Substitutions in a minibinder against an acylphosphatase-like protein

The target is acylphosphatase-1-like isoform X1, from Polyphaga.

Target sequence: MVNSKFCLLFVFLGLKLSENEKVSDMNSDDKLFSVKFEIYGRVQGVFFRKYTQSEATKLGVKGWCRNTDRDTVEGTLEGSKKRLNAMKHWLQTKGSPKSRIDRAVFQDEHEIEGFTFDGFTSRSTVLVSEFHRTNQLSHIFG

Starting binder: MSIEDLDVDKYIEKAVELYKKNPGDHEEDVIGFFLYESREYFTQEEKNIFKYIFAKRREEYGKGELSPETFREILKKAYRDAKREVRRRRSQ

This is the structural model for those sequences.
Amino acid sequence: MVNSKFCLLFVFLGLKLSENEKVSDMNSDDKLFSVKFEIYGRVQGVFFRKYTQSEATKLGVKGWCRNTDRDTVEGTLEGSKKRLNAMKHWLQTKGSPKSRIDRAVFQDEHEIEGFTFDGFTSRSTVLVSEFHRTNQLSHIFG
Amino acid sequence: MSIEDLDVDKYIEKAVELYKKNPGDHEEDVIGFFLYESREYFTQEEKNIFKYIFAKRREEYGKGELSPETFREILKKAYRDAKREVRRRRSQ
Repeated sequence: MVNSKFCLLFVFLGLKLSENEKVSDMNSDDKLFSVKFEIYGRVQGVFFRKYTQSEATKLGVKGWCRNTDRDTVEGTLEGSKKRLNAMKHWLQTKGSPKSRIDRAVFQDEHEIEGFTFDGFTSRSTVLVSEFHRTNQLSHIFG
Repeated sequence: MSIEDLDVDKYIEKAVELYKKNPGDHEEDVIGFFLYESREYFTQEEKNIFKYIFAKRREEYGKGELSPETFREILKKAYRDAKREVRRRRSQ
């Protein structure tokens, strides 16, 4: 004979733990963090940056991303710990519809006093000044 | 396989069709698609050479959205120039 009040007590206790974690998460949500990322896999030529911008905007995560000359996508994320964890999860497991995520690297996570970016932007690849300065290709453009 | 072995017209037309379907500032993604689909013909260095050449040729047309026809022509020019550069480096 299973006591229904006993089952309700476990549910109530579980709810209390969830509420305490929510309060702790809300207190953590007042703090902002910055983290750098780099995503490896089939992530260029699959509109990965477009979908990354869309997801970051949806989550309230600020920062930027761009394609690298290593066939990766890199960038910076700014937001509360909760929002960054959601964004990291998306970057690790989902990405754009045609992408394949082989590895996600997150580095240099630290607390910041306020946002340094206005929204989340998808940057065009900026050619490295070193590459252009060497003039390896100047003869083509004449 | 090498950049010399590429049946480029096939891949350029795939990229142009993708470009037509994605209006706006998505040129870099379409270029990435071209390079991914043809990846067996490019080393990473050659992809970077192509990207640089495309970007420099693109600058000649200003900041506005390109017609699909102009986009195709820039792709063709960038491929020819990249292929020439690869040949030049092999001669050294």

All structures and binding effects here are computed rather than measured, and may be mistaken.

What do N48A and Y52R do together in the binder's third helix?

Prediction: A large loss against the starting design, which remains the template. Binder N48 hydrogen-bonds to the backbone of target D69, while Y52 lies against target L127, F131, H132, L137 and F141 and hydrogen-bonds to H132. The variant cannot be placed reliably. Alanine lacks the amide and arginine brings charge to a mostly hydrophobic patch, so either could be responsible.

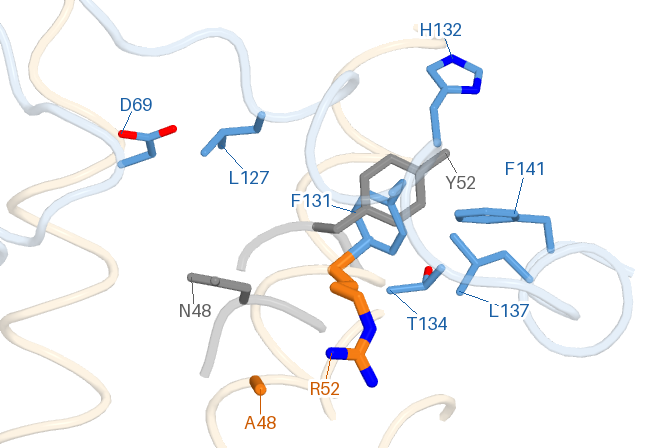
Y52R and N48A near target D69, F131, H132 and F141, with old side chains gray, new ones orange and target residues blue. Here and below, any dashes link polar atoms that lie close in one sampled model; the text follows the consensus of the predictions, so the two can differ.

How does E37D, in the second helix, compare?

Prediction: It is computed to be unfavorable. Binder E37 forms a salt bridge with target R42, and with aspartate the docking becomes uncertain. The charge is unchanged, so the shorter reach may be the problem.

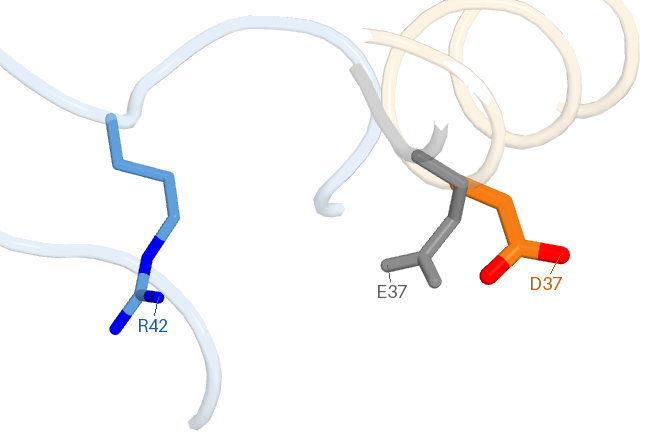
E37D beside target R42.

What about D29E in the same helix?

Prediction: A gain, and this variant becomes the template. Binder D29 touches target F47 and pairs with R49. Glutamate keeps both contacts and adds hydrogen bonds to the backbone of target G45, V46 and F47. The extra methylene probably lets the carboxylate reach the loop's amide groups, which suit a negative charge.

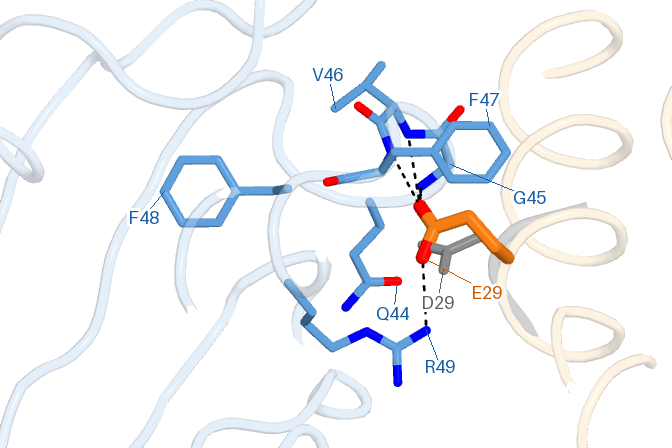
D29E with target residues Q44 through R49.

What follows from combining I49Q, K56Q and E85M?

Prediction: Binding is predicted to be greatly impaired. In the template, binder I49 rests on target F131 and K56 on F141, while E85, in the fourth helix, touches L137 and I140 and hydrogen-bonds to H139. All three changes affect the same target region and leave no dependable model of the complex, but their effects cannot be separated.

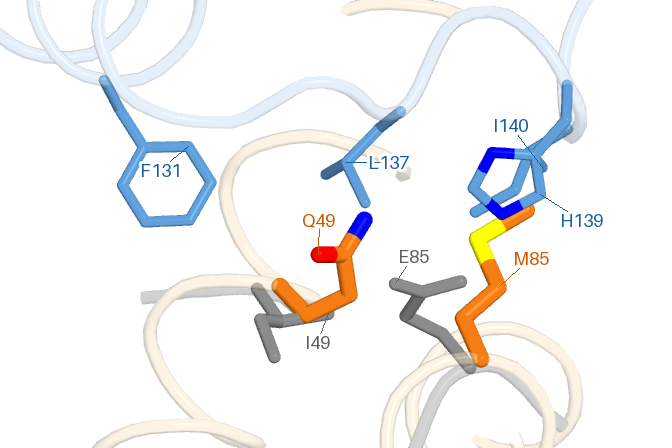
E85M and I49Q, overlaid on the template's pose, near target F131, L137, H139 and I140.

How do Y36R and A55L fare as a pair?

Prediction: The pair is computed to be favorable and is carried forward. At binder position 36, arginine gives up tyrosine's hydrogen bond to target R42 and brings like charges close, though it still lies against R42 and adds contact with V46. In the third helix, L55 reaches target V128, which alanine only grazed. Added hydrophobic contact may offset the repulsion.

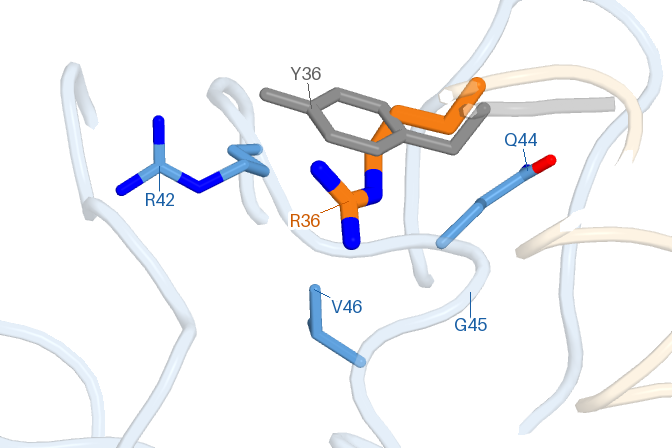
Y36R near target R42, Q44, G45 and V46.

What is the effect of Y52F?

Prediction: A large loss. Phenylalanine stays against target F131, L137 and F141 and picks up V128, but loses contact with H132, including the hydrogen bond. Binder Q44 and N48 also lose their bonds to the backbone of target D69. The hydroxyl may help set the position of the whole third helix.

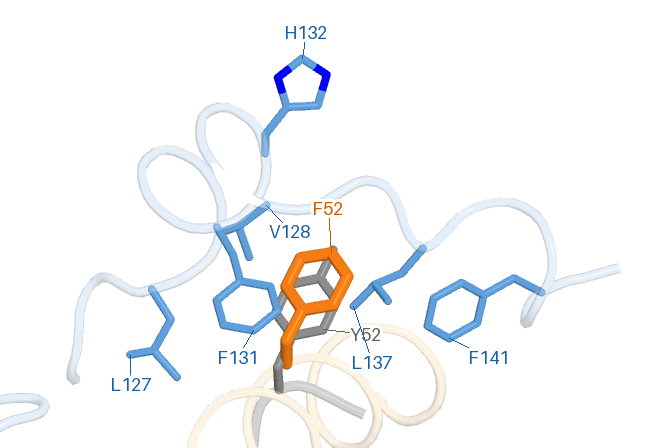
Y52F among target L127, V128, F131, H132, L137 and F141.

And N48E?

Prediction: This substitution is computed to be strongly unfavorable. Glutamate still touches target F131, but neither it nor binder Q44 now bonds to the backbone of target D69. Unlike asparagine, a carboxylate cannot donate a hydrogen bond, and its charge is probably ill suited to a site beside an aspartate.

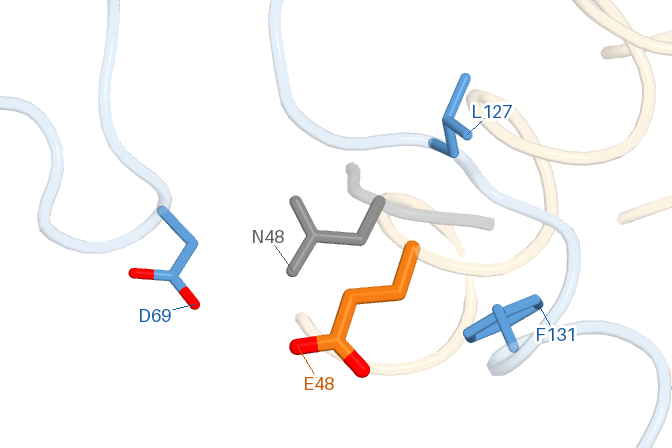
N48E near target D69, L127 and F131.

What happens when I3F, R36Y and Q44R are made together in the binder?

Prediction: The set is predicted to impair binding severely. Position 3 has no lasting target contact with either side chain. Y36 recovers its hydrogen bond to target R42, and R44 trades a bond to the backbone of target D69 for a salt bridge with D71. Binder E29 loses its hold on target G45, which may matter, but no single substitution can be blamed.

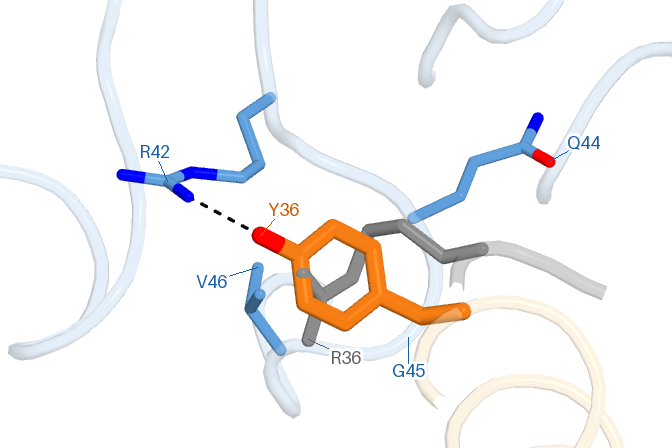
R36Y near target R42, Q44, G45 and V46.

Where do E29L and R57Q lead?

Prediction: To a large loss, with no well-defined bound arrangement. Leucine can supply neither E29's hydrogen bonds to the target loop nor its salt bridge with target R49. Glutamine replaces binder R57, which lay against target F141 and bonded to the backbone of I140. Losing the carboxylate is a plausible cause, although it is not tested alone.

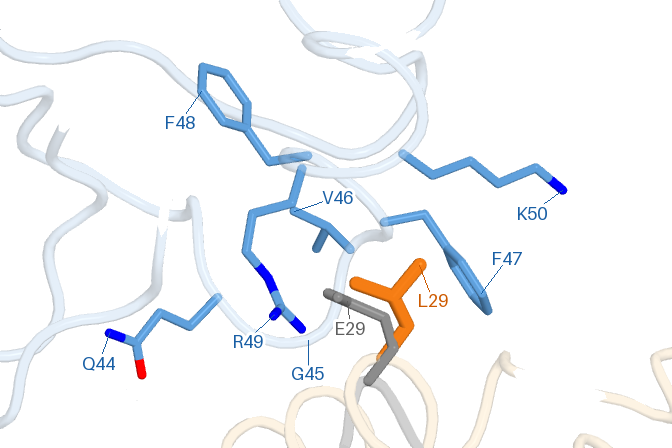
E29L, overlaid on the template's pose, with target residues Q44 through K50.

What comes of M1E, G32A and R36Y?

Prediction: Together they are predicted to improve binding, giving a new template. Binder position 1 makes no persistent contact before or after. A32 touches target Q44, where glycine only brushed G45, and alanine generally steadies a helix. Y36 removes the like charge beside target R42, and binder E37 pairs with R42 again. Binder E29 also gains a bond to target N67. The credit belongs to the set.

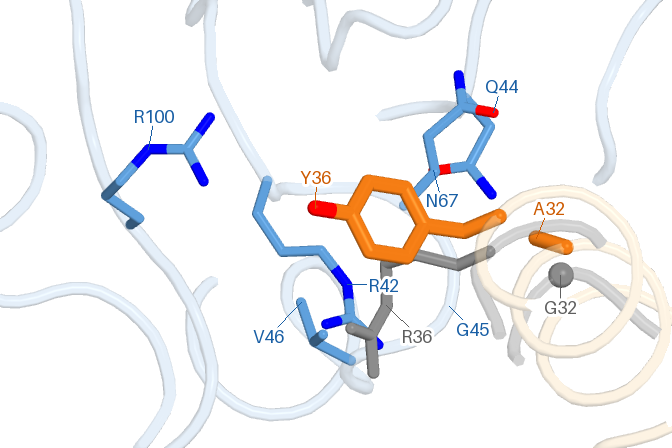
R36Y and G32A near target R42, Q44, G45 and N67.

How does binder Q44R behave by itself on this template?

Prediction: It is computed to be favorable and is kept. Glutamine here scarcely reaches target D69, whereas arginine lies along R70 and forms a salt bridge with D71. Binder N48 regains its bond to the D69 backbone. A long, positive side chain seems to suit this acidic turn, although the earlier three-substitution variant shows that it does not guarantee a predicted gain.

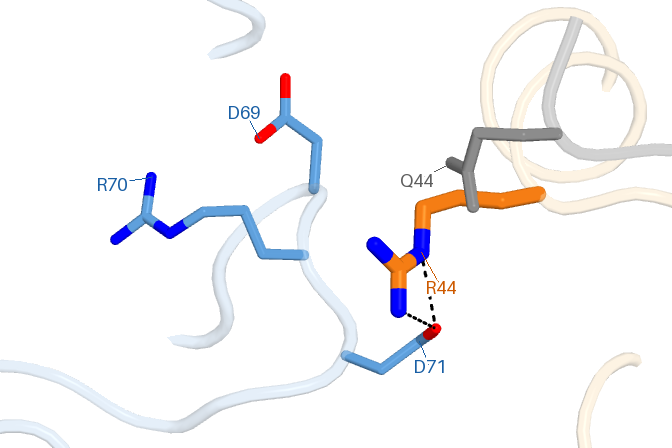
Q44R beside target D69, R70 and D71.

What does K63E, in a binder loop, do?

Prediction: It is predicted to impair binding. Neither side chain keeps in touch with the target, yet binder N48 loses its contacts with target D69. Local contacts do not explain this, and any effect of the charge reversal is presumably indirect.

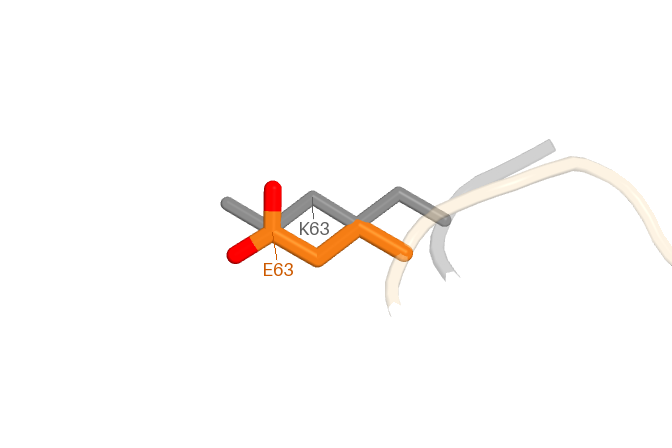
K63E, with no target residue close enough to show.

What if L55A restores the starting residue?

Prediction: A loss, so leucine stays. Binder L55 only skims target T125 on this template, and alanine only skims L127. Elsewhere, some bonds form while others break, including that from binder N48 to target D69. The result supports a role for leucine in the earlier paired gain, perhaps by stabilizing the binder, since its direct contact is now slight.

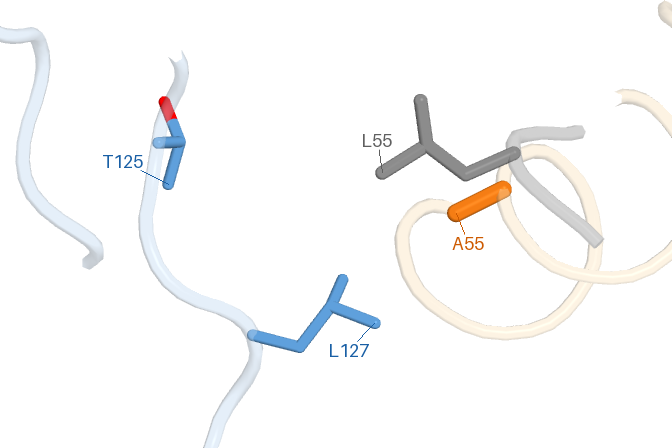
L55A near target T125 and L127.

How does A32I fare?

Prediction: It is computed to be highly unfavorable. Isoleucine keeps alanine's contact with target Q44 and adds G45, but binder R44 and K47 both lose their salt bridges with target D71. The branched side chain may push the binder out of register, so more local contact need not help.

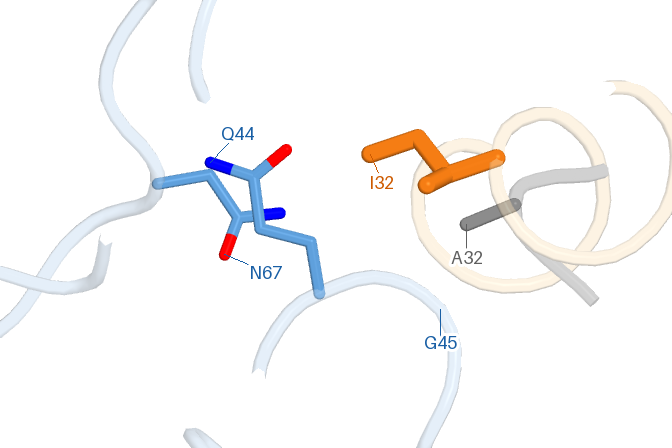
A32I near target Q44, G45 and N67.

What is the result of Y52T?

Prediction: A loss. Threonine touches target R133 and L137 but gives up tyrosine's contacts with L127, F131, H132 and F141, and binder N48 again loses its bond to target D69. The small side chain probably cannot span the patch. Its predicted penalty is milder than that of Y52F, though the templates differ.

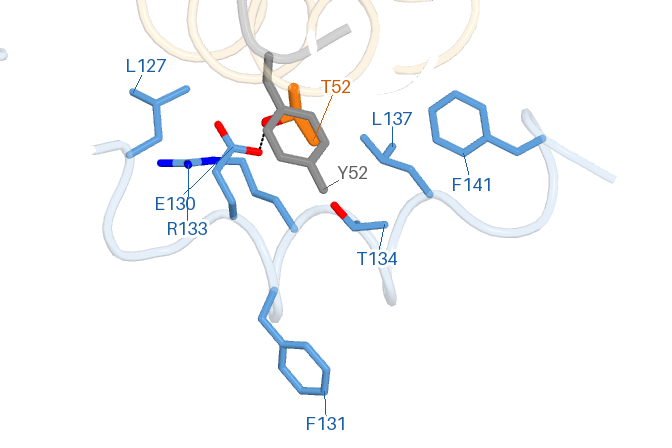
Y52T near target L127, F131, R133, L137 and F141.

What does A82F do in the fourth helix?

Prediction: It is predicted to improve binding and is retained. Neither side chain makes sustained contact with the target. Binder R44 gains further contact with target D71 and binder K51 bonds to target Q44, while binder R88 lets go of target H139. Altered packing within the binder is possible, but the contacts leave the gain unexplained.

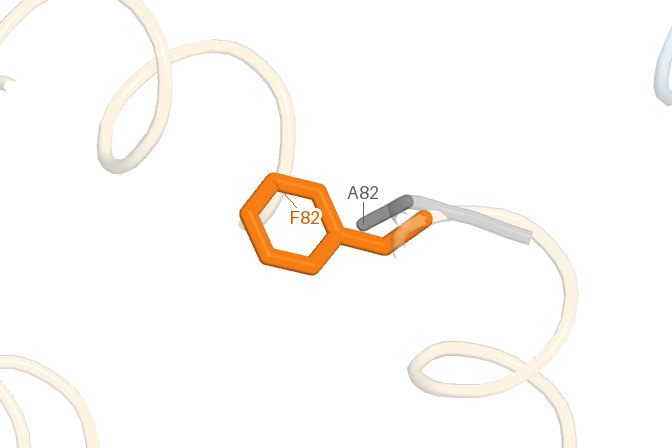
A82F, with no target residue near enough to be drawn.

That variant is the best overall, with a large predicted gain over the start and a confidently modelled interface. It carries M1E, D29E, G32A, Q44R, A55L and A82F, with position 36 back to tyrosine.

Final binder: ESIEDLDVDKYIEKAVELYKKNPGDHEEEVIAFFLYESREYFTREEKNIFKYIFLKRREEYGKGELSPETFREILKKAYRDFKREVRRRRSQ

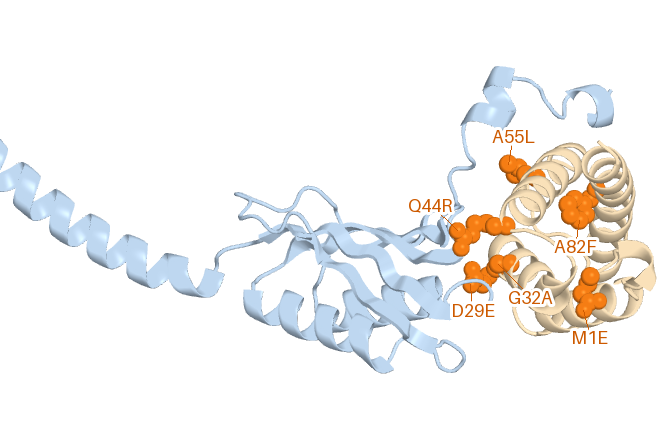
The whole final complex, with the target pale blue, the binder pale orange and side chains that differ from the start as orange spheres.

The predictions favor a binder that holds three parts of this target. At the target's G45–F47 loop, they favor glutamate at binder position 29, long enough to bond to the backbone while pairing with target R49, which binder E28 also engages. Nearby, they favor a small alanine at 32 and glutamate over aspartate at 37, although E37's salt bridge with target R42 comes and goes.

At the target's D69–D71 turn, they favor positive side chains at binder positions 44 and 47 and a neutral hydrogen-bond donor, asparagine, at 48. On the hydrophobic patch around target F131, L137, I140 and F141, they favor tyrosine at binder position 52, with both ring and hydroxyl, flanked by I49, I53, K56, R57 and E85. Leucine at 55 and phenylalanine at 82 are also preferred despite little direct contact.

The predictions argue against bulk at binder position 32, acids at 48 and 63, and every tested replacement of Y52. Removing the charge at 29 also looks risky, though that evidence comes from a paired substitution.